A histidine flanked by methionines marked the binding site on the target, a YtkA-like domain-containing protein from Bacillaceae. The starting design, a 94-residue helical minibinder, met this site with its first two helices.

Target sequence: MKKLIILLFLILTLAGCSNKNETQSKEKIPELIEVSVETVPADLKPNDEIMIQAKITQGKEVVTDADDMKFEIWKEGAPDQEHEKIKGELNKEEGTYFVKKTFNEPGLYYVIAHVTARGMHNMPQVELEVAE

Starting design: SELMDELQEEKKQLALLMRILNAAKENMTQRQRRLLEQIIQDRQMNIQQQERHVQREERQAQSQQQAQEAREARQVLEQAKQQLKELQQEFNAA

Predicted starting complex, target first:
Amino acid sequence: MKKLIILLFLILTLAGCSNKNETQSKEKIPELIEVSVETVPADLKPNDEIMIQAKITQGKEVVTDADDMKFEIWKEGAPDQEHEKIKGELNKEEGTYFVKKTFNEPGLYYVIAHVTARGMHNMPQVELEVAE
Amino acid sequence: SELMDELQEEKKQLALLMRILNAAKENMTQRQRRLLEQIIQDRQMNIQQQERHVQREERQAQSQQQAQEAREARQVLEQAKQQLKELQQEFNAA
């Protein structure tokens, strides 16, 4: 029996087993999610109920399947434990997440939209000026 | 624990951001670069919050089990901080 034939089979099996997994392990890296925060109306007055809304996008796609979406809201100077955290509701028609909020006092407020979606976290912070 | 779950998730987020940065290399638009910078800053803010939580657990530990849990949380937090530092360095170099 020729030893050369056995060696060729070993080489073939090693070549097959050593086929680099580079193509198998190549992952598609998703685009970053973007979160924009707006209010309706844009001009805020005390004691008016307003809407705070977040639009989540990935590239040109509107994201409506967030795993978590919460608004953190506080007045300037408030300690951390006084910050409100409110789950955002999905508005399927607009493709946004929202909460309704009434500010009883004029002043500077902050909002963080805490978003977990598509395996990513994004939490933009915006300032809201509530006029006198 | 909820704190440990949050810390492990933070490590996953930082690893993902590093992969995104490396894949983008010099092909990022200025808008994409500013978005990535904002997201990295958001991770820094979250890590600062997690630091306060870990410090509270370290101060409030009264049992041997609680002390061990706080040490484990501290170790994971320090790993996340190192990942953030590396991410910031790579971002600034790109």

All structures and binding changes here were computed predictions, not measurements.

On binder helix 1, Glu9 hydrogen-bonded to that histidine, target His121, and Gln13 to the backbone of target Gly119 and His121. Binder Ile20, Leu35, Leu36 and Ile39 gathered around target Leu32, while binder Arg31 and Arg52 formed salt bridges with target Glu34 and Asp80. Each round mutated the working design, the best binder up to that point.

## Round 1: Arg43

The mutation p.Arg43Leu replaced a helix 2 arginine that lay against target His121. Following it, the complex was predicted to be less stable, and Arg43 stayed. The variant had no reliable pose; leucine may have lacked the reach or polarity needed there.

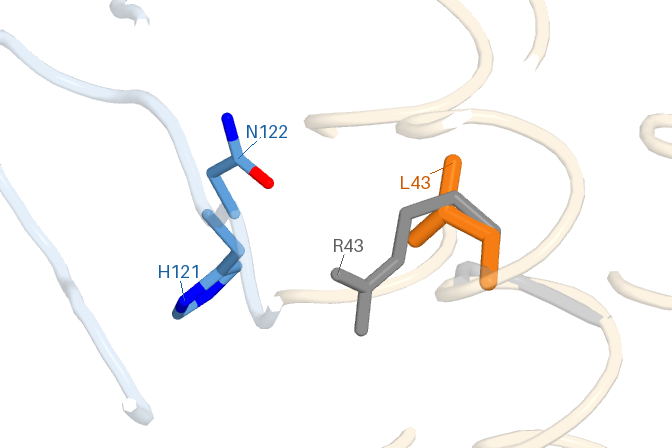
Close-up of p.Arg43Leu laid onto the earlier pose, with the old side chain gray, the new one orange, and target His121 and Asn122 blue. Throughout, dashed lines are the polar contacts of just the one model drawn; some don't hold up in repeat predictions, and the text doesn't count them.

## Round 2: Leu17 and Ala23

In helix 1, p.Leu17Phe/p.Ala23Gly changed residues that grazed target Leu32 and Ile29, respectively. The modelled complex was likely tighter, and this variant became the working design. Phe17 rested on target Leu32 and Met120, Gly23 made no lasting contact, and binder Arg43 left target His121. The ring may have covered the hydrophobic patch better, but this round could not separate the two mutations.

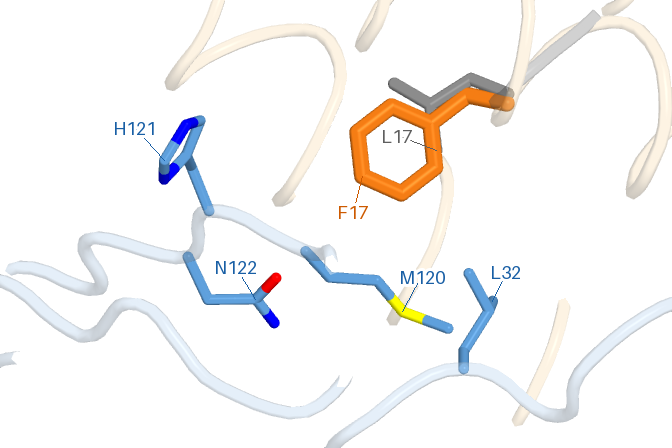
Close-up of p.Leu17Phe with target Leu32, Met120, His121 and Asn122.

## Round 3: Ile20

The mutation p.Ile20Met altered a helix 1 residue nestled against target Ile29, Pro30 and Leu32. Modelling suggested much looser binding than with the working design, so Ile20 remained. No dependable pose emerged. Branched isoleucine probably fitted this nonpolar loop better than flexible methionine.

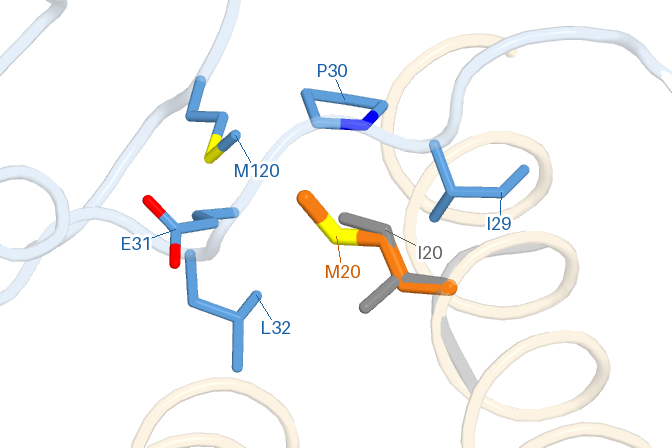
Overlay of p.Ile20Met on the earlier pose, with target Ile29, Pro30 and Leu32.

## Round 4: Leu16

With p.Leu16Phe, a ring replaced a helix 1 leucine that skimmed target Pro30, Gly119 and Met120. Against the working design, the variant was predicted to bind far more weakly and was dropped. It could not be placed with confidence, leaving the cause unclear.

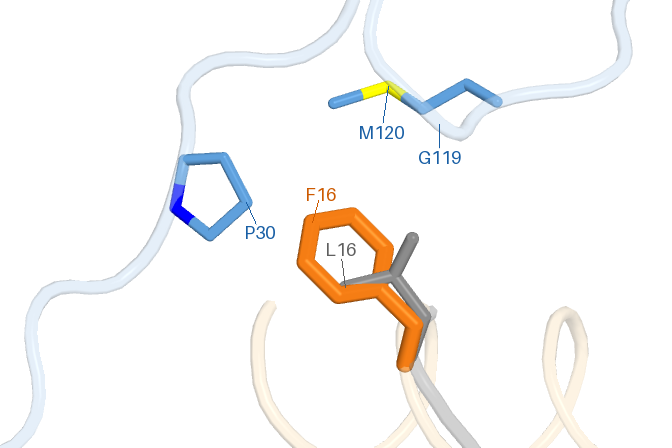
Overlay of p.Leu16Phe on the earlier pose, with target Pro30, Gly119 and Met120.

## Round 5: Gln13

The mutation p.Gln13His removed the glutamine that bonded to the target backbone and lay against target Met120 and His121. Afterward the computed complex was far less stable, and Gln13 stayed. The pose was uncertain, but a rigid imidazole probably could not reproduce the amide's hydrogen bonds.

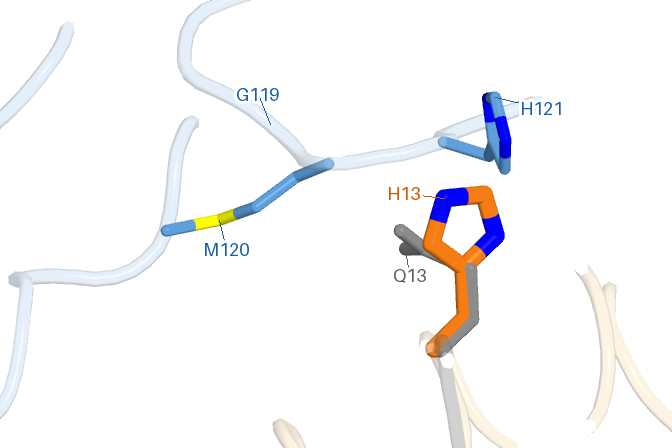
Overlay of p.Gln13His on the earlier pose, with target Gly119, Met120 and His121.

## Round 6: Gln38

In helix 2, p.Gln38Met changed a residue that brushed target Pro124 and Gln125. The predicted complex was much looser than that of the working design, which stood. No trustworthy pose resulted, and the faint original contacts did not explain the loss.

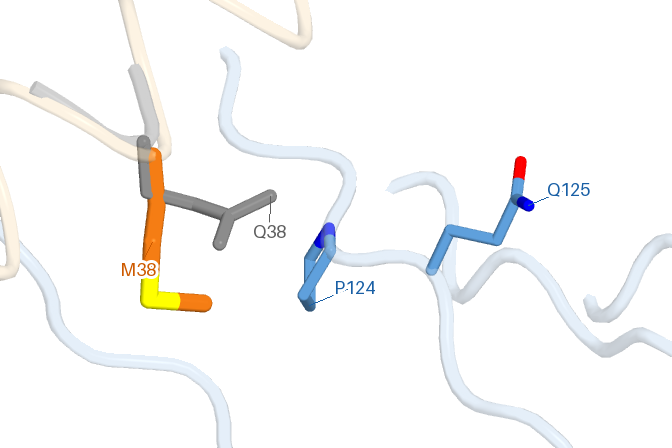
Close-up of p.Gln38Met with target Pro124 and Gln125.

## Round 7: Leu16 and Asn46

The pair p.Leu16Phe/p.Asn46Gln replaced the leucine near target Pro30, Gly119 and Met120, and a helix 2 asparagine that grazed target Met123. Modelling suggested greatly loosened binding, and neither mutation was kept. The pose was unresolved. Phe16 alone had fared similarly, so the effect of Gln46 remained unknown.

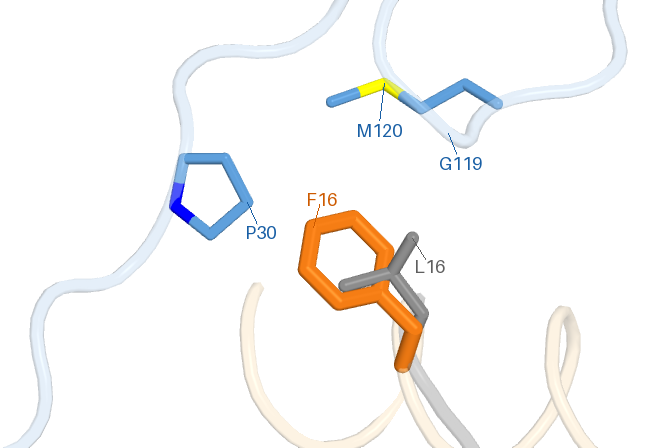
Overlay of p.Leu16Phe from the paired variant on the earlier pose, with target Pro30, Gly119 and Met120.

## Round 8: Met45

The mutation p.Met45Leu shortened a helix 2 side chain in marginal contact with target Ile112, Met123 and Gln125. The variant was predicted to bind more tightly and became the working design. Leu45 held no steady contact, and binder Asp42 lost its hydrogen bond to the backbone of target Met123. The contacts did not explain the gain.

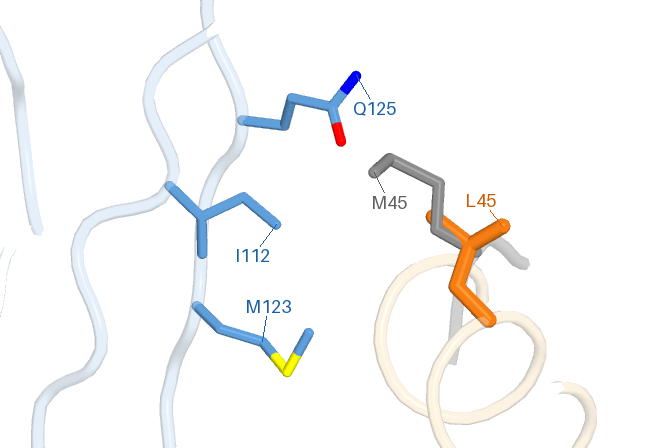
Close-up of p.Met45Leu with target Ile112, Met123 and Gln125.

## Round 9: Met18 and Asn22

The pair p.Met18Phe/p.Asn22Trp put aromatics at helix 1 positions with no persistent target contact. Following these mutations, the modelled complex was far less stable, and both were discarded. No reliable pose was found; one or both rings may have disturbed the binder's own helical packing.

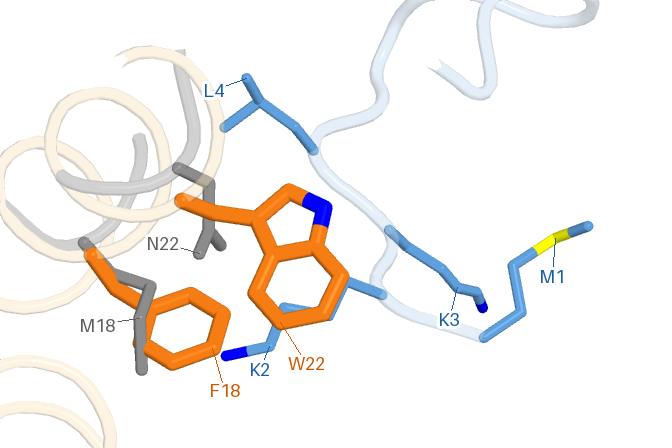
Overlay of p.Met18Phe/p.Asn22Trp on the earlier pose, with target Met1, Lys2, Lys3 and Leu4.

## Round 10: Asn46

The mutation p.Asn46Tyr enlarged a residue that by then rested on target Met123. The predicted complex was far tighter, and the variant became the working design. Tyr46 lay against both His121 and Met123 of the target, while binder Asp42 gained contact with target Pro124 and binder Leu45 with target Gln125. The broad ring probably spanned a surface that asparagine could not, seating helix 2 more closely.

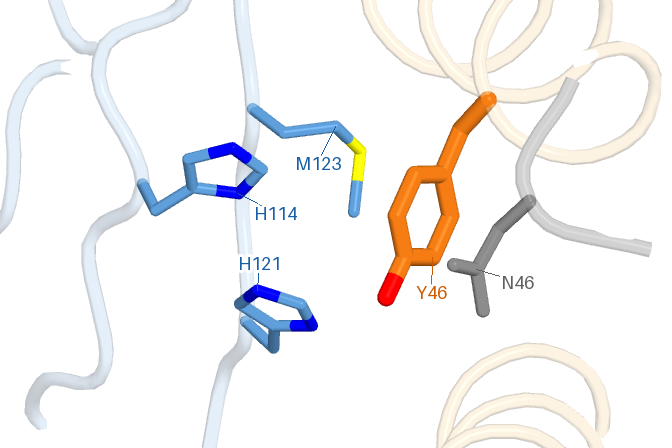
Close-up of p.Asn46Tyr with target His114, His121 and Met123.

## Round 11: Leu45

With p.Leu45Thr, a small polar residue replaced the leucine touching target Gln125. Modelling suggested essentially unchanged binding, and Leu45 was retained. Threonine only grazed that glutamine, so close packing there seemed to contribute little.

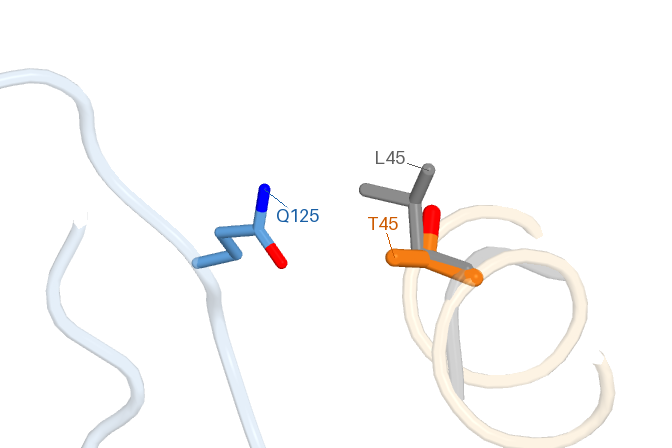
Close-up of p.Leu45Thr with target Gln125.

## Round 12: Gln32

The mutation p.Gln32Tyr changed a helix 2 glutamine that scarcely reached target Leu32. Versus the working design, the variant was expected to bind far more weakly and was set aside. It lacked a dependable pose, and the slight original contact offered no explanation.

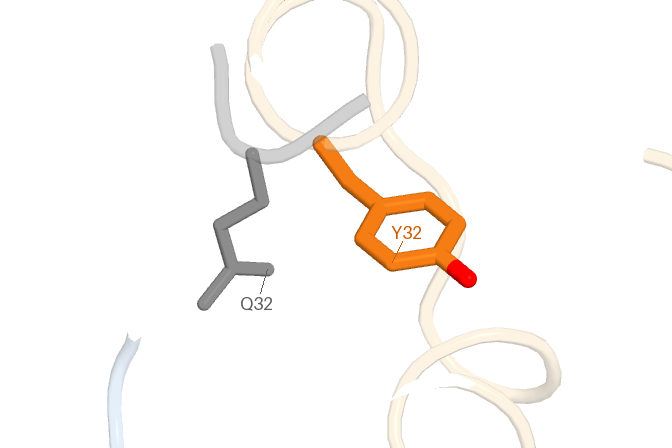
Overlay of p.Gln32Tyr on the earlier pose, with no target residue close enough to draw.

## Round 13: Asn92

In helix 3, p.Asn92Gln lengthened a residue with no regular target contact. Afterward the computed complex was about equally stable, and Asn92 stayed. Gln92 also made no lasting contact, consistent with a conservative change away from the interface.

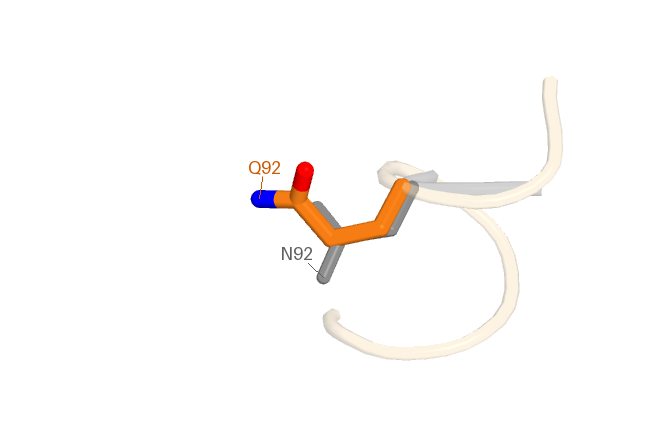
Close-up of p.Asn92Gln, with no target residue close enough to draw.

## Round 14: Gly23

The reversion p.Gly23Ala restored a methyl group where glycine brushed target Ile29. The modelled complex was likely much looser, so the working design kept Gly23. Alanine touched that isoleucine just as lightly, but binder Ile20, Asp42 and Leu45 lost their packing against target Pro30, Pro124 and Gln125, respectively. Binder Leu36 and Ile39 gained contact with target Leu32 and Asn122. The methyl may have shifted how both helices sat.

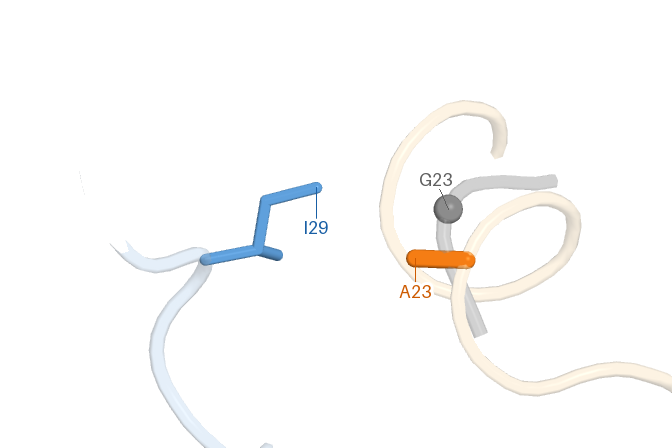
Close-up of p.Gly23Ala with target Ile29.

## Round 15: Phe17

The reversion p.Phe17Leu removed the ring lying on target Leu32 and Met120. Modelling suggested little change in binding, and Phe17 remained. Leu17 only skimmed target Leu32, but binder Leu36 gained contact there, perhaps compensating. Together, the reversions suggested that Gly23 mattered more than Phe17, at least in this background.

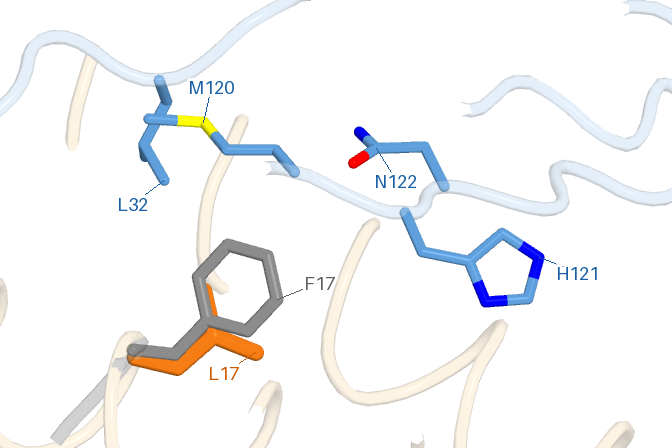
Close-up of p.Phe17Leu with target Leu32, Met120, His121 and Asn122.

## Round 16: Gln13

The mutation p.Gln13Tyr replaced the amide bonded to the backbone of target Gly119 and His121. The variant was predicted to bind far more weakly than the working design and was dropped. No convincing pose emerged. As with histidine, a ring probably could not match glutamine's hydrogen-bond geometry.

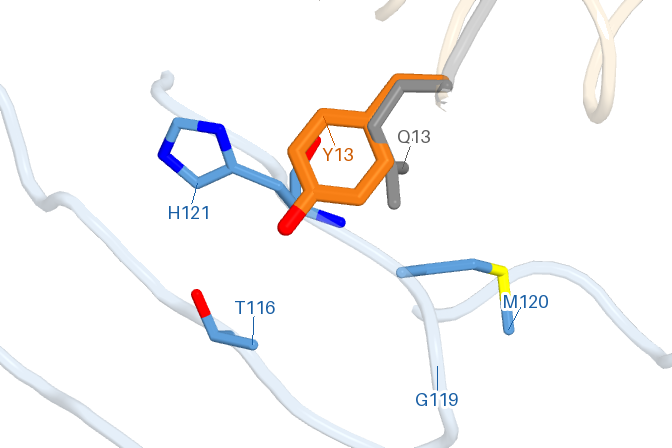
Overlay of p.Gln13Tyr on the earlier pose, with target Thr116, Gly119, Met120 and His121.

## Round 17: Leu16

With p.Leu16Tyr, a phenol replaced the leucine then resting on target Pro30. Following this mutation, the predicted complex was about as stable, and Leu16 stayed. Tyr16 leaned on target Met120 instead, apparently an even trade. Either its hydroxyl or the intervening mutations might explain why it was tolerated when phenylalanine was not.

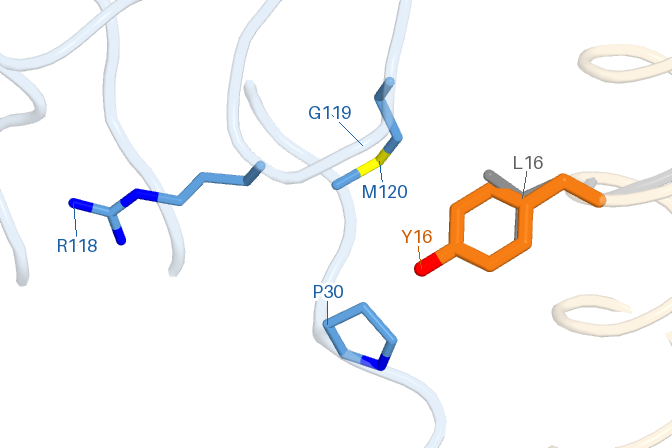
Close-up of p.Leu16Tyr with target Pro30, Arg118, Gly119 and Met120.

## Round 18: Ile39

The mutation p.Ile39Ala trimmed a helix 2 side chain that sat against target Leu32. The modelled complex was likely no different in strength, and Ile39 was kept. Ala39 made no steady contact, and binder Phe17 lost its packing against target Met120. Other nonpolar residues around target Leu32 probably sufficed.

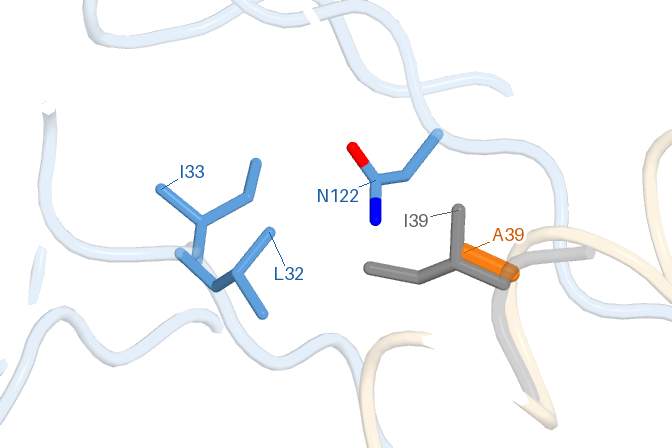
Close-up of p.Ile39Ala with target Leu32, Ile33 and Asn122.

## Round 19: Tyr46

The mutation p.Tyr46Glu put a carboxylate in place of the ring covering target His121 and Met123. Modelling suggested greatly loosened binding, and Tyr46 remained. The variant could not be reliably placed. Like asparagine, glutamate lacked the broad aromatic face that this surface seemed to prefer.

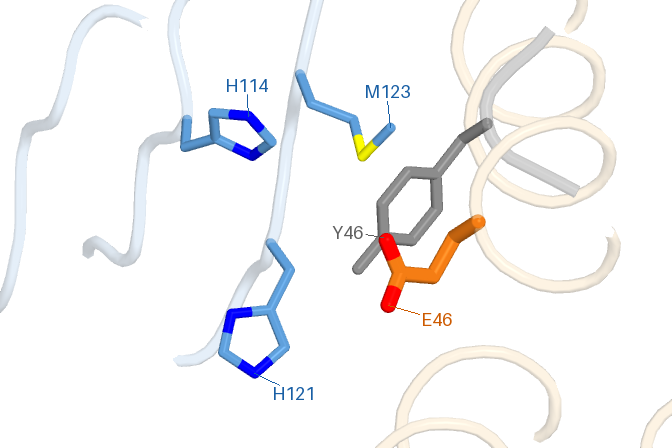
Overlay of p.Tyr46Glu with target His114, His121 and Met123.

## What the predictions favored

The best design came from round 10 and carried p.Leu17Phe/p.Ala23Gly/p.Met45Leu/p.Asn46Tyr. It had a confidently modelled interface and was predicted to bind far more tightly than the start.

Final design: SELMDELQEEKKQLALFMRILNGAKENMTQRQRRLLEQIIQDRQLYIQQQERHVQREERQAQSQQQAQEAREARQVLEQAKQQLKELQQEFNAA

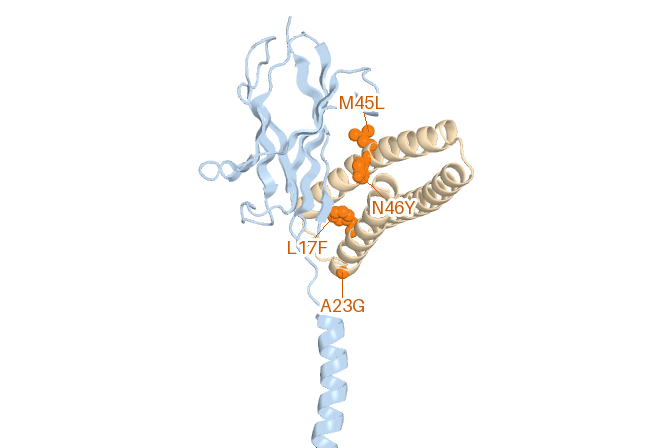
The whole final complex, with the target pale blue, the binder pale orange and side chains that differ from the start as orange spheres.

The predictions favored a binder with glutamine at position 13 to hydrogen-bond to the backbone of target Gly119 and His121, and tyrosine at 46 to cover target His121 and Met123. Beside the target loop holding Ile29, Pro30 and Leu32, they preferred branched isoleucine at binder position 20 and glycine at 23. Arginine was preferred to leucine at 43, where it finally bonded to the backbone of target His121.

Polar contacts, never tested by mutation, completed the modelled interface: binder Arg31 with target Glu34, binder Gln49 with target Glu72, and binder Arg52 and Arg56 with target Asp80. Binder positions 17, 39 and 45 each tolerated a smaller side chain. The predictions disfavored rings at binder position 13, glutamate at 46, alanine at 23 and methionine at 20 or 38. They also argued against phenylalanine at 16, tyrosine at 32 and paired aromatics at 18 and 22, so sparse contact with the target did not make a position free to change.